# Tuning a helical minibinder against a GAF domain-containing protein

This site on a GAF domain-containing protein from Pseudomonadota combines hydrophobic side chains with exposed loop backbone. The chemical problem is to cover the greasy surface without leaving buried polar groups short of hydrogen-bond partners.

Target sequence: MSTLLCKVMAFQPQEGDFLMIAGVGWKPGYVGHARAGADLESPAGFAFQTRRAVISNHLQAEARFRTPRILADHNVKRAINVVLLVADEPYGVLEVDSPLDGRFTEADLAFMRPLPIS

Starting 78-residue minibinder: MRELFREIAEQLVERFAALQANLGGEPDREDFRKFIKTFAFLYRPYLSSEDFREFLRFIDENSEELYRLYLEYARRFR

Predicted structure:
């Protein structure tokens, strides 16, 4: 049984927030419907706004971010966010989450980048 | 196009297995399929909307083969 969660949050220009368009591990009714703010107070929003990947290993003690409601509702303790670009513009984030104690590392982040297609 | 889809899918499987090994969980086949389809968005910028939908279909149609590949990588990464 996997305890890993993941999601794609797509930025909605008209609404100015994120919509969960894909994911695994979330309660029924979330994928396709759940929304979250895209501001700097969340790990996903920070990654999106700054175009920088973010590792958040202690969400409850995190000084940089407030824990988003979606993550709190699933008891998420740590997350990685990478920005998703199209034509050099951000369109969303890919997020990997865990409710278990532990550490995501830069090596884990490296696995979340596309390799060149031969 | 199917050769390209296979190349991308197999790279995603290997990378997911490496990440999963660091986390200590083992997804079942259904969760695995959904994870790979979610990670497929890393390649969204390189594919037209139509090709991306076909890529997601390719993952669904080949999910058992891809899951066997995942299990082989997971064994190697222990």
């Amino acid at each position: 049984m996997s305890t890993l969660l993941c999601k794609v949050m797509a930025f909605q220009p008209q609404e100015g927030d994120f919509l969960m368009i894909a994911g695994v591990g979330w309660k029924p009714g979330y994928v396709g419907h759940a929304r979250a703010g895209a501001d700097l107070e969340s790990p996903a929003g920070f990654a999106f706004q700054t175009r920088r990947a973010v590792i958040s290993n202690h969400l409850q003690a995190e000084a940089r971010f407030r824990t988003p409601r979606i993550l709190a509702d699933h008891n998420v303790k740590r997350a990685i966010n990478v920005v998703l670009l199209v034509a050099d513009e951000p369109y969303g984030v890919l997020e990997v989450d865990s409710p278990l104690d532990g550490r995501f590392t830069e090596a884990d982040l490296a696995f979340m980048r596309p390799l060149p297609i031969s | 196009m199917r050769e390209l889809f296979r190349e991308i899918a197999e790279q995603l499987v290997e990378r997911f297995a490496a990440l999963q090994a660091n986390l200590g969980g083992e997804p079942d086949r259904e969760d695995f399929r959904k994870f790979i389809k979610t990670f497929a968005f890393l390649y969204r910028p390189y594919l037209s909307s139509e090709d991306f939908r076909e890529f997601l279909r390719f993952i669904d149609e080949n999910s058992e083969e891809l899951y066997r590949l995942y299990l082989e990588y997971a064994r190697r990464f222990r």

All structures and outcomes here are computed by comparing predicted complexes, not measured. Each variant is made from and compared with the parent, meaning the best design so far, and only improvements carry forward. Residues belong to the binder unless marked as the target's.

## K34Y/F35L

The K34Y/F35L variant is predicted to bind about as tightly as the parent. On helix 2, F35 covers target L4, L5, C6 and V24, while leucine keeps only target V24. Tyrosine at 34 merely grazes that valine, which lysine rests against. The pair gives up hydrophobic contact at no evident cost, suggesting that the ring at 35 is dispensable.

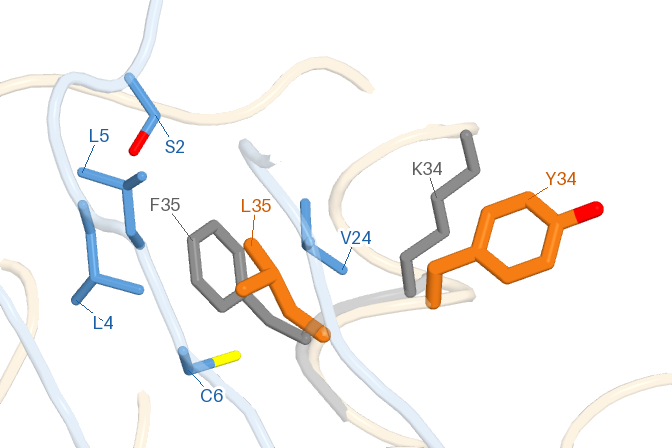
F35L and K34Y near target L4, C6 and V24, with old side chains gray, new ones orange and target residues blue. Here and below, any dashes link polar atoms that lie close in one sampled model; the discussion ignores those that don't recur across predictions.

## P27W/T38M

Predicted affinity for P27W/T38M goes down. Tryptophan in the loop keeps proline's contact with target S2 and adds target L4. Methionine on helix 2 extends threonine's footprint from target C6, K7 and A22 to target V8, G23 and V24. Meanwhile, R15, L19 and F39 lose packing against target F111, V96 and C6, respectively. The added bulk may disturb how the helices sit, though neither mutation can be blamed alone.

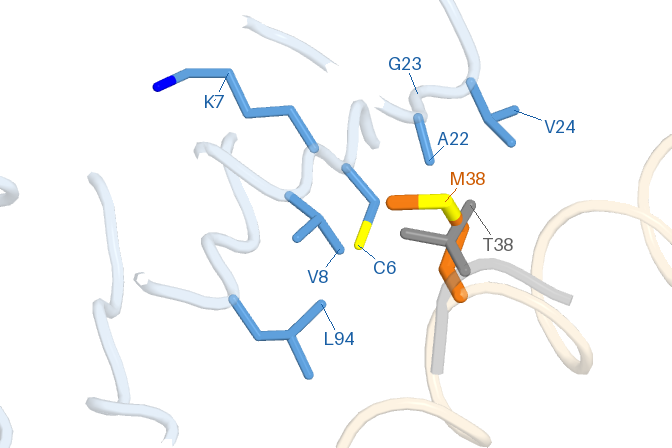
T38M among target C6, K7, V8, A22, G23 and V24.

## L23M/Y43W

L23M/Y43W has a computed affinity similar to the parent's. At the end of helix 1, methionine retains leucine's contact with target L4 but loses target F104. On helix 2, tryptophan still lies against target P114 and I117, but lacks tyrosine's hydroxyl and its hydrogen bond to the target L115 backbone. Aromatic packing may be enough here.

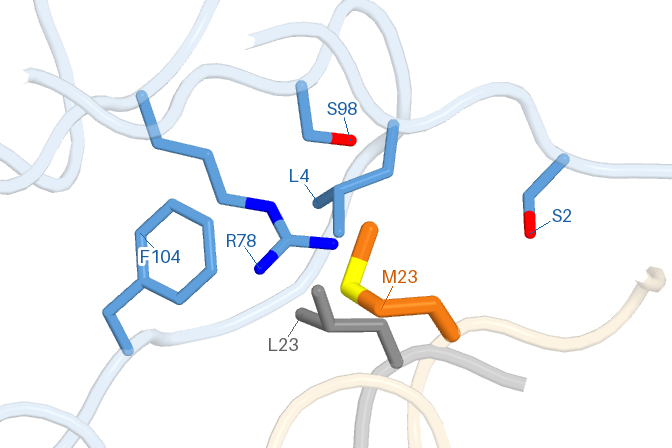
L23M beside target L4, S98 and F104.

## Q20W/F41W

With Q20W/F41W, modelled binding is essentially unaffected. Q20 on helix 1 only skims target S2 and L4, whereas tryptophan settles against that leucine. At 41 on helix 2, the larger ring keeps target V8 and I21 and trades packing against target A22 for target Y91. This strand surface appears to accept either aromatic.

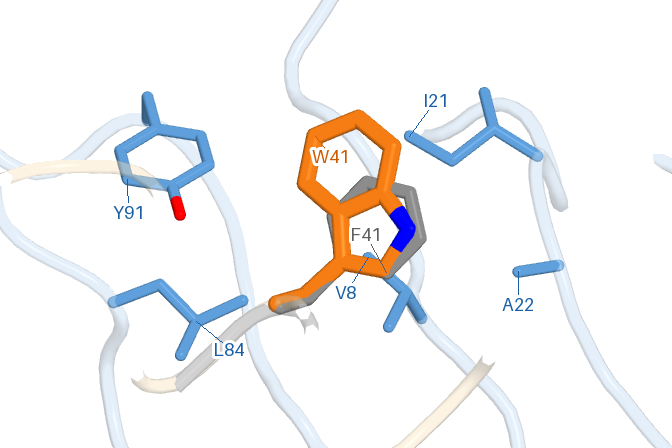
F41W with target V8, I21, A22 and Y91.

## E7F/P27H

The E7F/P27H complex is expected to be about as tight as the parent's. E7 on helix 1 brushes target I117, and phenylalanine finds no lasting partner. Histidine gives up proline's contact with target S2 for a glancing one with target L4. Both positions look peripheral, which may explain the tolerance.

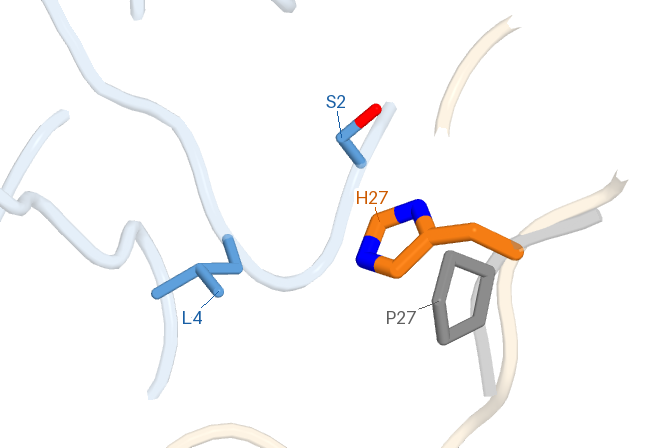
P27H near target S2 and L4.

## N22S/L23V

Predicted affinity for N22S/L23V goes up, making it the new parent. Both side chains shrink at the end of helix 1. Serine preserves asparagine's hydrogen bond to target D108 without the accompanying packing. Valine keeps leucine's contacts with target L4 and F104 and adds target T3. Shorter residues may let this end sit more comfortably, but their separate contributions are unknown.

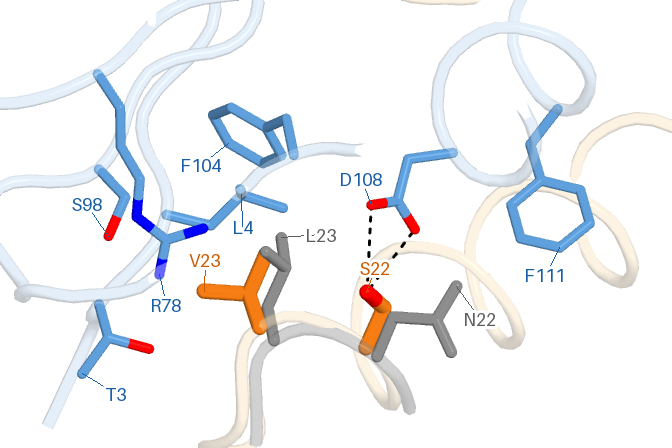
L23V and N22S with target T3, L4, F104 and D108.

## E26S/K34P

E26S/K34P comes out level with the parent in predicted affinity. E26 in the loop has only a faint contact with target M1, and serine has no steady one. Proline loosens lysine's contact with target V24. Proline often disrupts helices because it lacks a backbone NH, and the contacts do not explain its tolerance here.

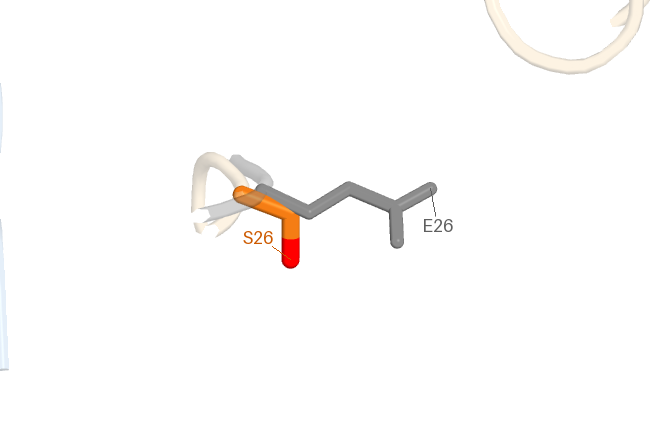
E26S, with no target residue close enough to be drawn.

## L4V/K34I

For L4V/K34I, computed binding hardly changes. Valine near the start of helix 1 still reaches target I117, and isoleucine takes over from lysine against target V24. Both partners are aliphatic, so lysine probably offers this spot its hydrocarbon stem rather than its charge.

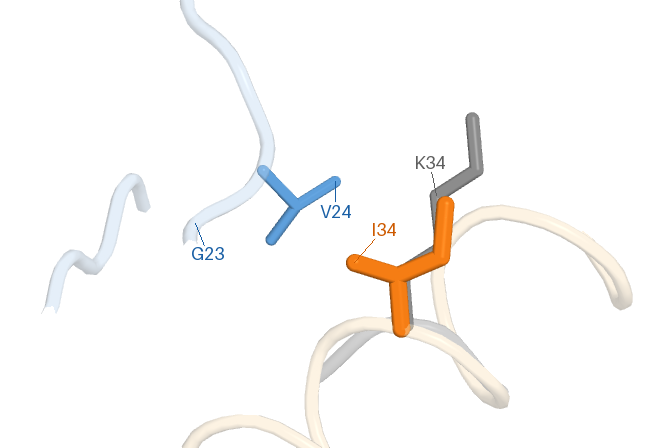
K34I beside target G23 and V24.

## D31Q/T38D

The D31Q/T38D variant is modelled to hold the target about as well as the parent does. Position 31 on helix 2 moves from target V24 to target M1 and S2, hydrogen bonding to the latter's backbone. Aspartate at 38 keeps target C6 and A22, exchanges target K7 for target V8 and G23, and bonds to that glycine's backbone. The cost of desolvating a carboxylate, plus a lost backbone bond from G24 to target T3, may offset these gains.

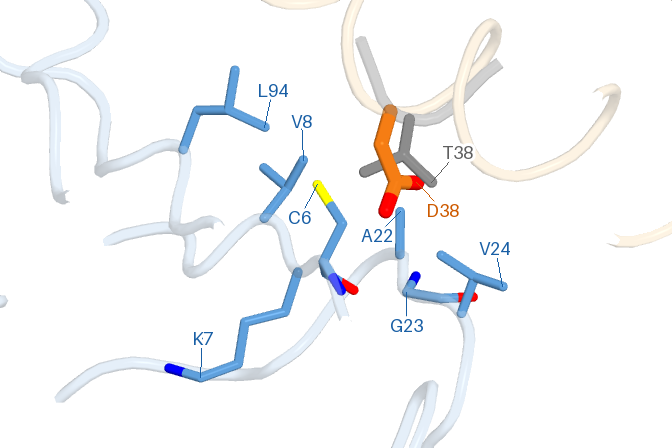
T38D among target C6, V8, A22 and G23.

## I8V/L42M

Predicted affinity for I8V/L42M stays about the same. Valine on helix 1 maintains the contact with target I117. Methionine on helix 2 occupies leucine's place against target L94, M112 and P114 and also reaches target R113. Some contacts slip elsewhere, including Y43 with target I117, but both mutations conserve hydrophobic character.

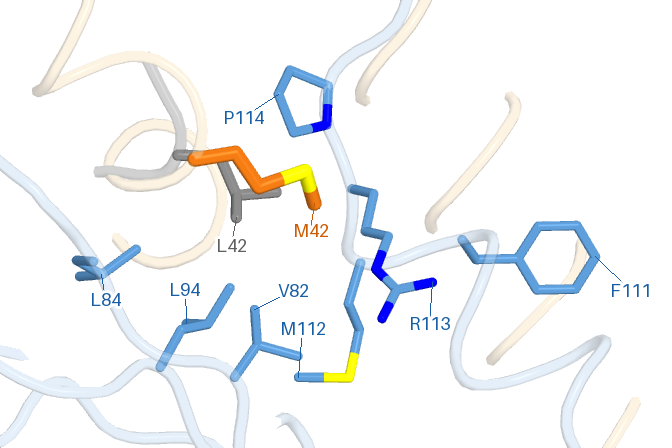
L42M with target L94, M112, R113 and P114.

## Q20L/F41L

Q20L/F41L has a lower computed affinity than the parent. Glutamine at 20 rests against target L4 in this parent, while leucine hardly reaches it. Leucine at 41 keeps target V8 and the backbone hydrogen bond to target Y91, but loses target I21 and A22. Since tryptophans at both positions are tolerated, reduced coverage is a plausible cause, at either site or both.

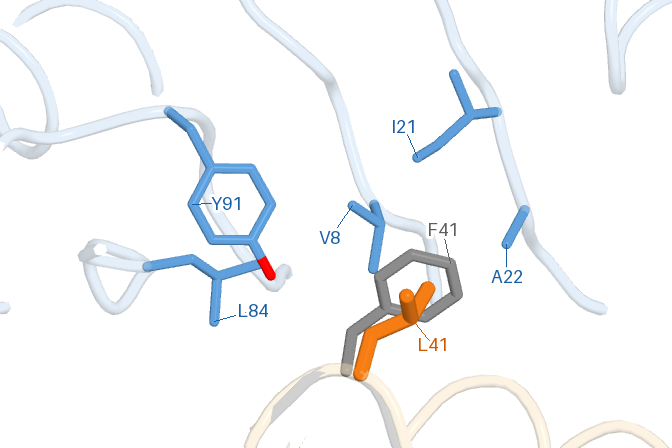
F41L with target V8, I21, A22 and Y91.

## Q11N/V23T

With Q11N/V23T, predicted binding holds steady. The shorter amide on helix 1 still meets target L115. Threonine keeps valine's contacts with target L4 and F104 but drops target T3. It shares valine's branched shape, so a hydroxyl seems acceptable when the geometry is conserved.

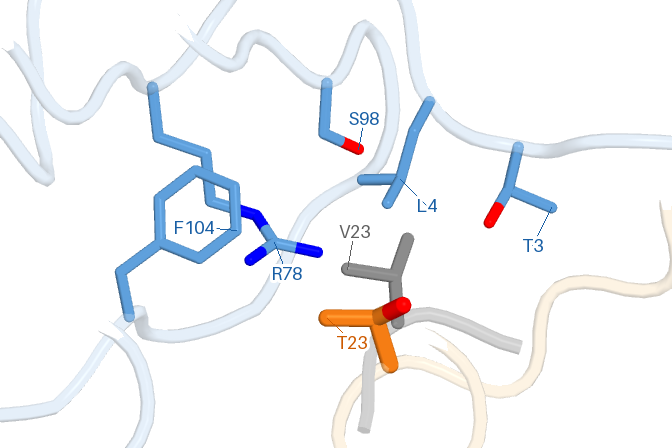
V23T near target T3, L4 and F104.

## A18G/F35A

The A18G/F35A variant is predicted to bind more tightly than the parent and replaces it. Glycine on helix 1 largely gives up alanine's contact with target F111. Alanine at 35 only skims target C6 and V24, where phenylalanine covers both along with target L4 and L5.

The gains appear elsewhere: V23 reaches target S98, and T38 meets target G23 and hydrogen bonds to its backbone. Removing bulk may let neighbouring residues settle into place. The earlier variant containing F35L brings no gain, so any such effect may depend on the deeper cut, on G18 or on the changed parent.

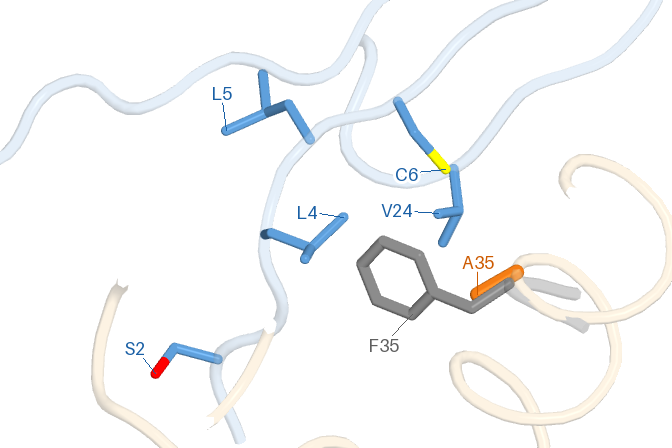
F35A beside target L4, L5, C6 and V24.

## L19F/F41Q

Predicted affinity for L19F/F41Q falls sharply. Phenylalanine at 19 on helix 1 keeps target D108 and F111 but exchanges target M112 for target V96. Glutamine at 41 retains target V8 and hydrogen bonds to target Y91, yet loses the ring's packing against target I21, A22 and Y91. Q20 and V23 also come away from target L4. Polar bonds may be poor compensation for aromatic coverage, although crowding at 19 could contribute too.

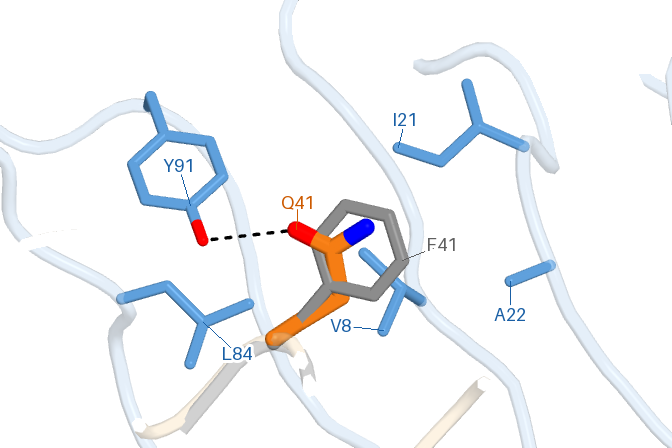
F41Q with target V8, I21, A22 and Y91.

## E26D/P45V

E26D/P45V roughly matches the parent in modelled affinity. The backbone-to-backbone hydrogen bond between E26 and target S2 fades to a slight touch with aspartate, suggesting that this link is not essential. On helix 2, valine supplies a small nonpolar surface against target L85, much as proline does.

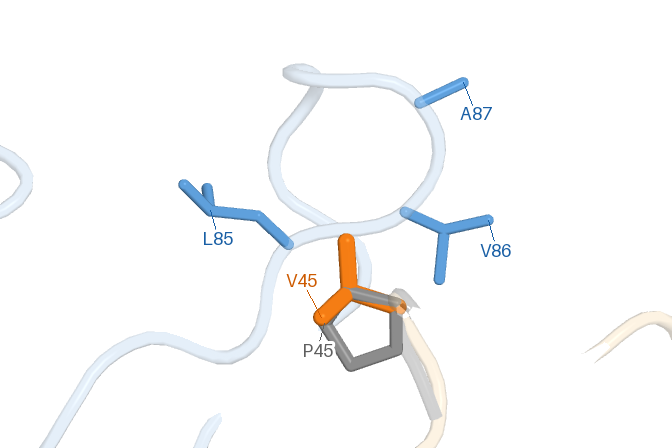
P45V near target L85, V86 and A87.

## L4W/D28E

As for L4W/D28E, expected binding is much the same. Tryptophan meets target I117 just as leucine does, finding no new partner for its larger surface. Neither acid at loop position 28 makes a persistent target contact.

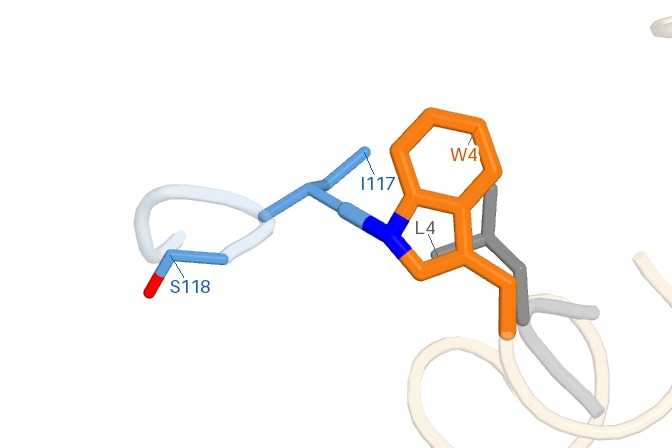
L4W beside target I117 and S118.

## L4V/E7S

The L4V/E7S complex is computed to be about as tight as the parent's. Valine now only brushes target I117, and serine loses the hydrogen bond that E7 makes to target S118 in this parent. These interactions involve the very end of the target chain, where flexibility and water may limit their value.

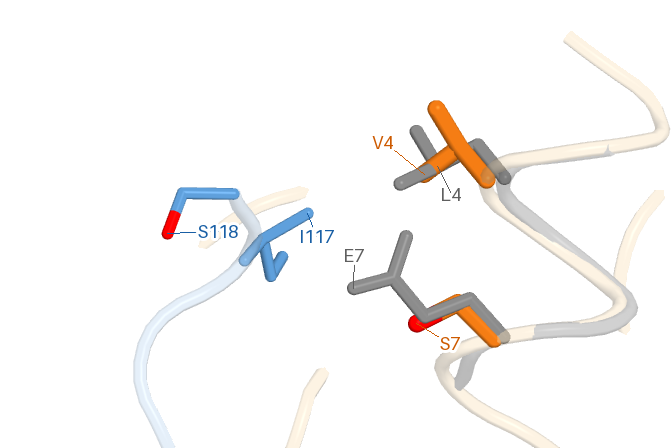
L4V and E7S near target I117 and S118.

## E7V/P27L

Predicted affinity for E7V/P27L is largely unchanged. Valine cannot preserve glutamate's hydrogen bond to target S118, and leucine swaps proline's contact with target T3 for a faint one with target S2. New contacts from V23 to target T3 and F39 to target L94 may compensate, or the lost ones may matter little.

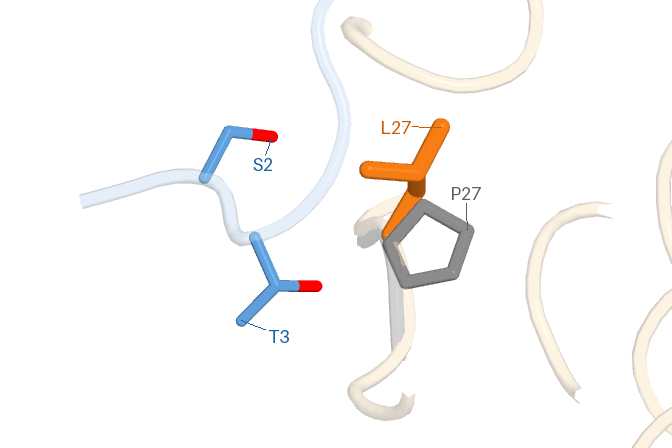
P27L beside target S2 and T3.

## The resulting design: A18G/N22S/L23V/F35A

The best design combines N22S/L23V with A18G/F35A. It is predicted to bind better than the starting design, and its interface is modelled with confidence.

Final sequence: MRELFREIAEQLVERFAGLQASVGGEPDREDFRKAIKTFAFLYRPYLSSEDFREFLRFIDENSEELYRLYLEYARRFR

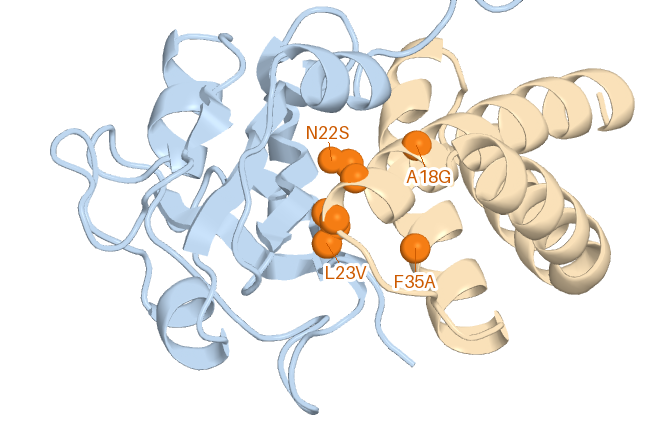
The final complex, with the target pale blue, the binder pale orange and side chains that differ from the start as orange spheres.

## What this target wants

The predictions favor a hydrophobic face on helix 2, with an aromatic at 41 covering target V8, I21 and Y91. Leucine or methionine suits 42, against target L94, M112 and P114, and tyrosine or tryptophan suits 43. F39 covers target C6 and V96, while R15 on helix 1 bonds to the backbone of target A110, F111 and R113. Both look central, though neither is tested by mutation.

Around this core, the predictions favor compact residues: serine at 22 bonding to target D108, valine or threonine at 23 against target L4 and F104, and glycine at 18 paired with alanine at 35. Positions 4, 7, 26 and 34 accept varied chemistry.

The combinations to avoid are leucine at both 20 and 41, bulky residues at both 27 and 38, and especially glutamine at 41 with phenylalanine at 19. Because the mutations come in pairs, single-position preferences remain inferences. Check the whole interface after each change, since a side chain that touches more of the target can still belong to a weaker predicted binder.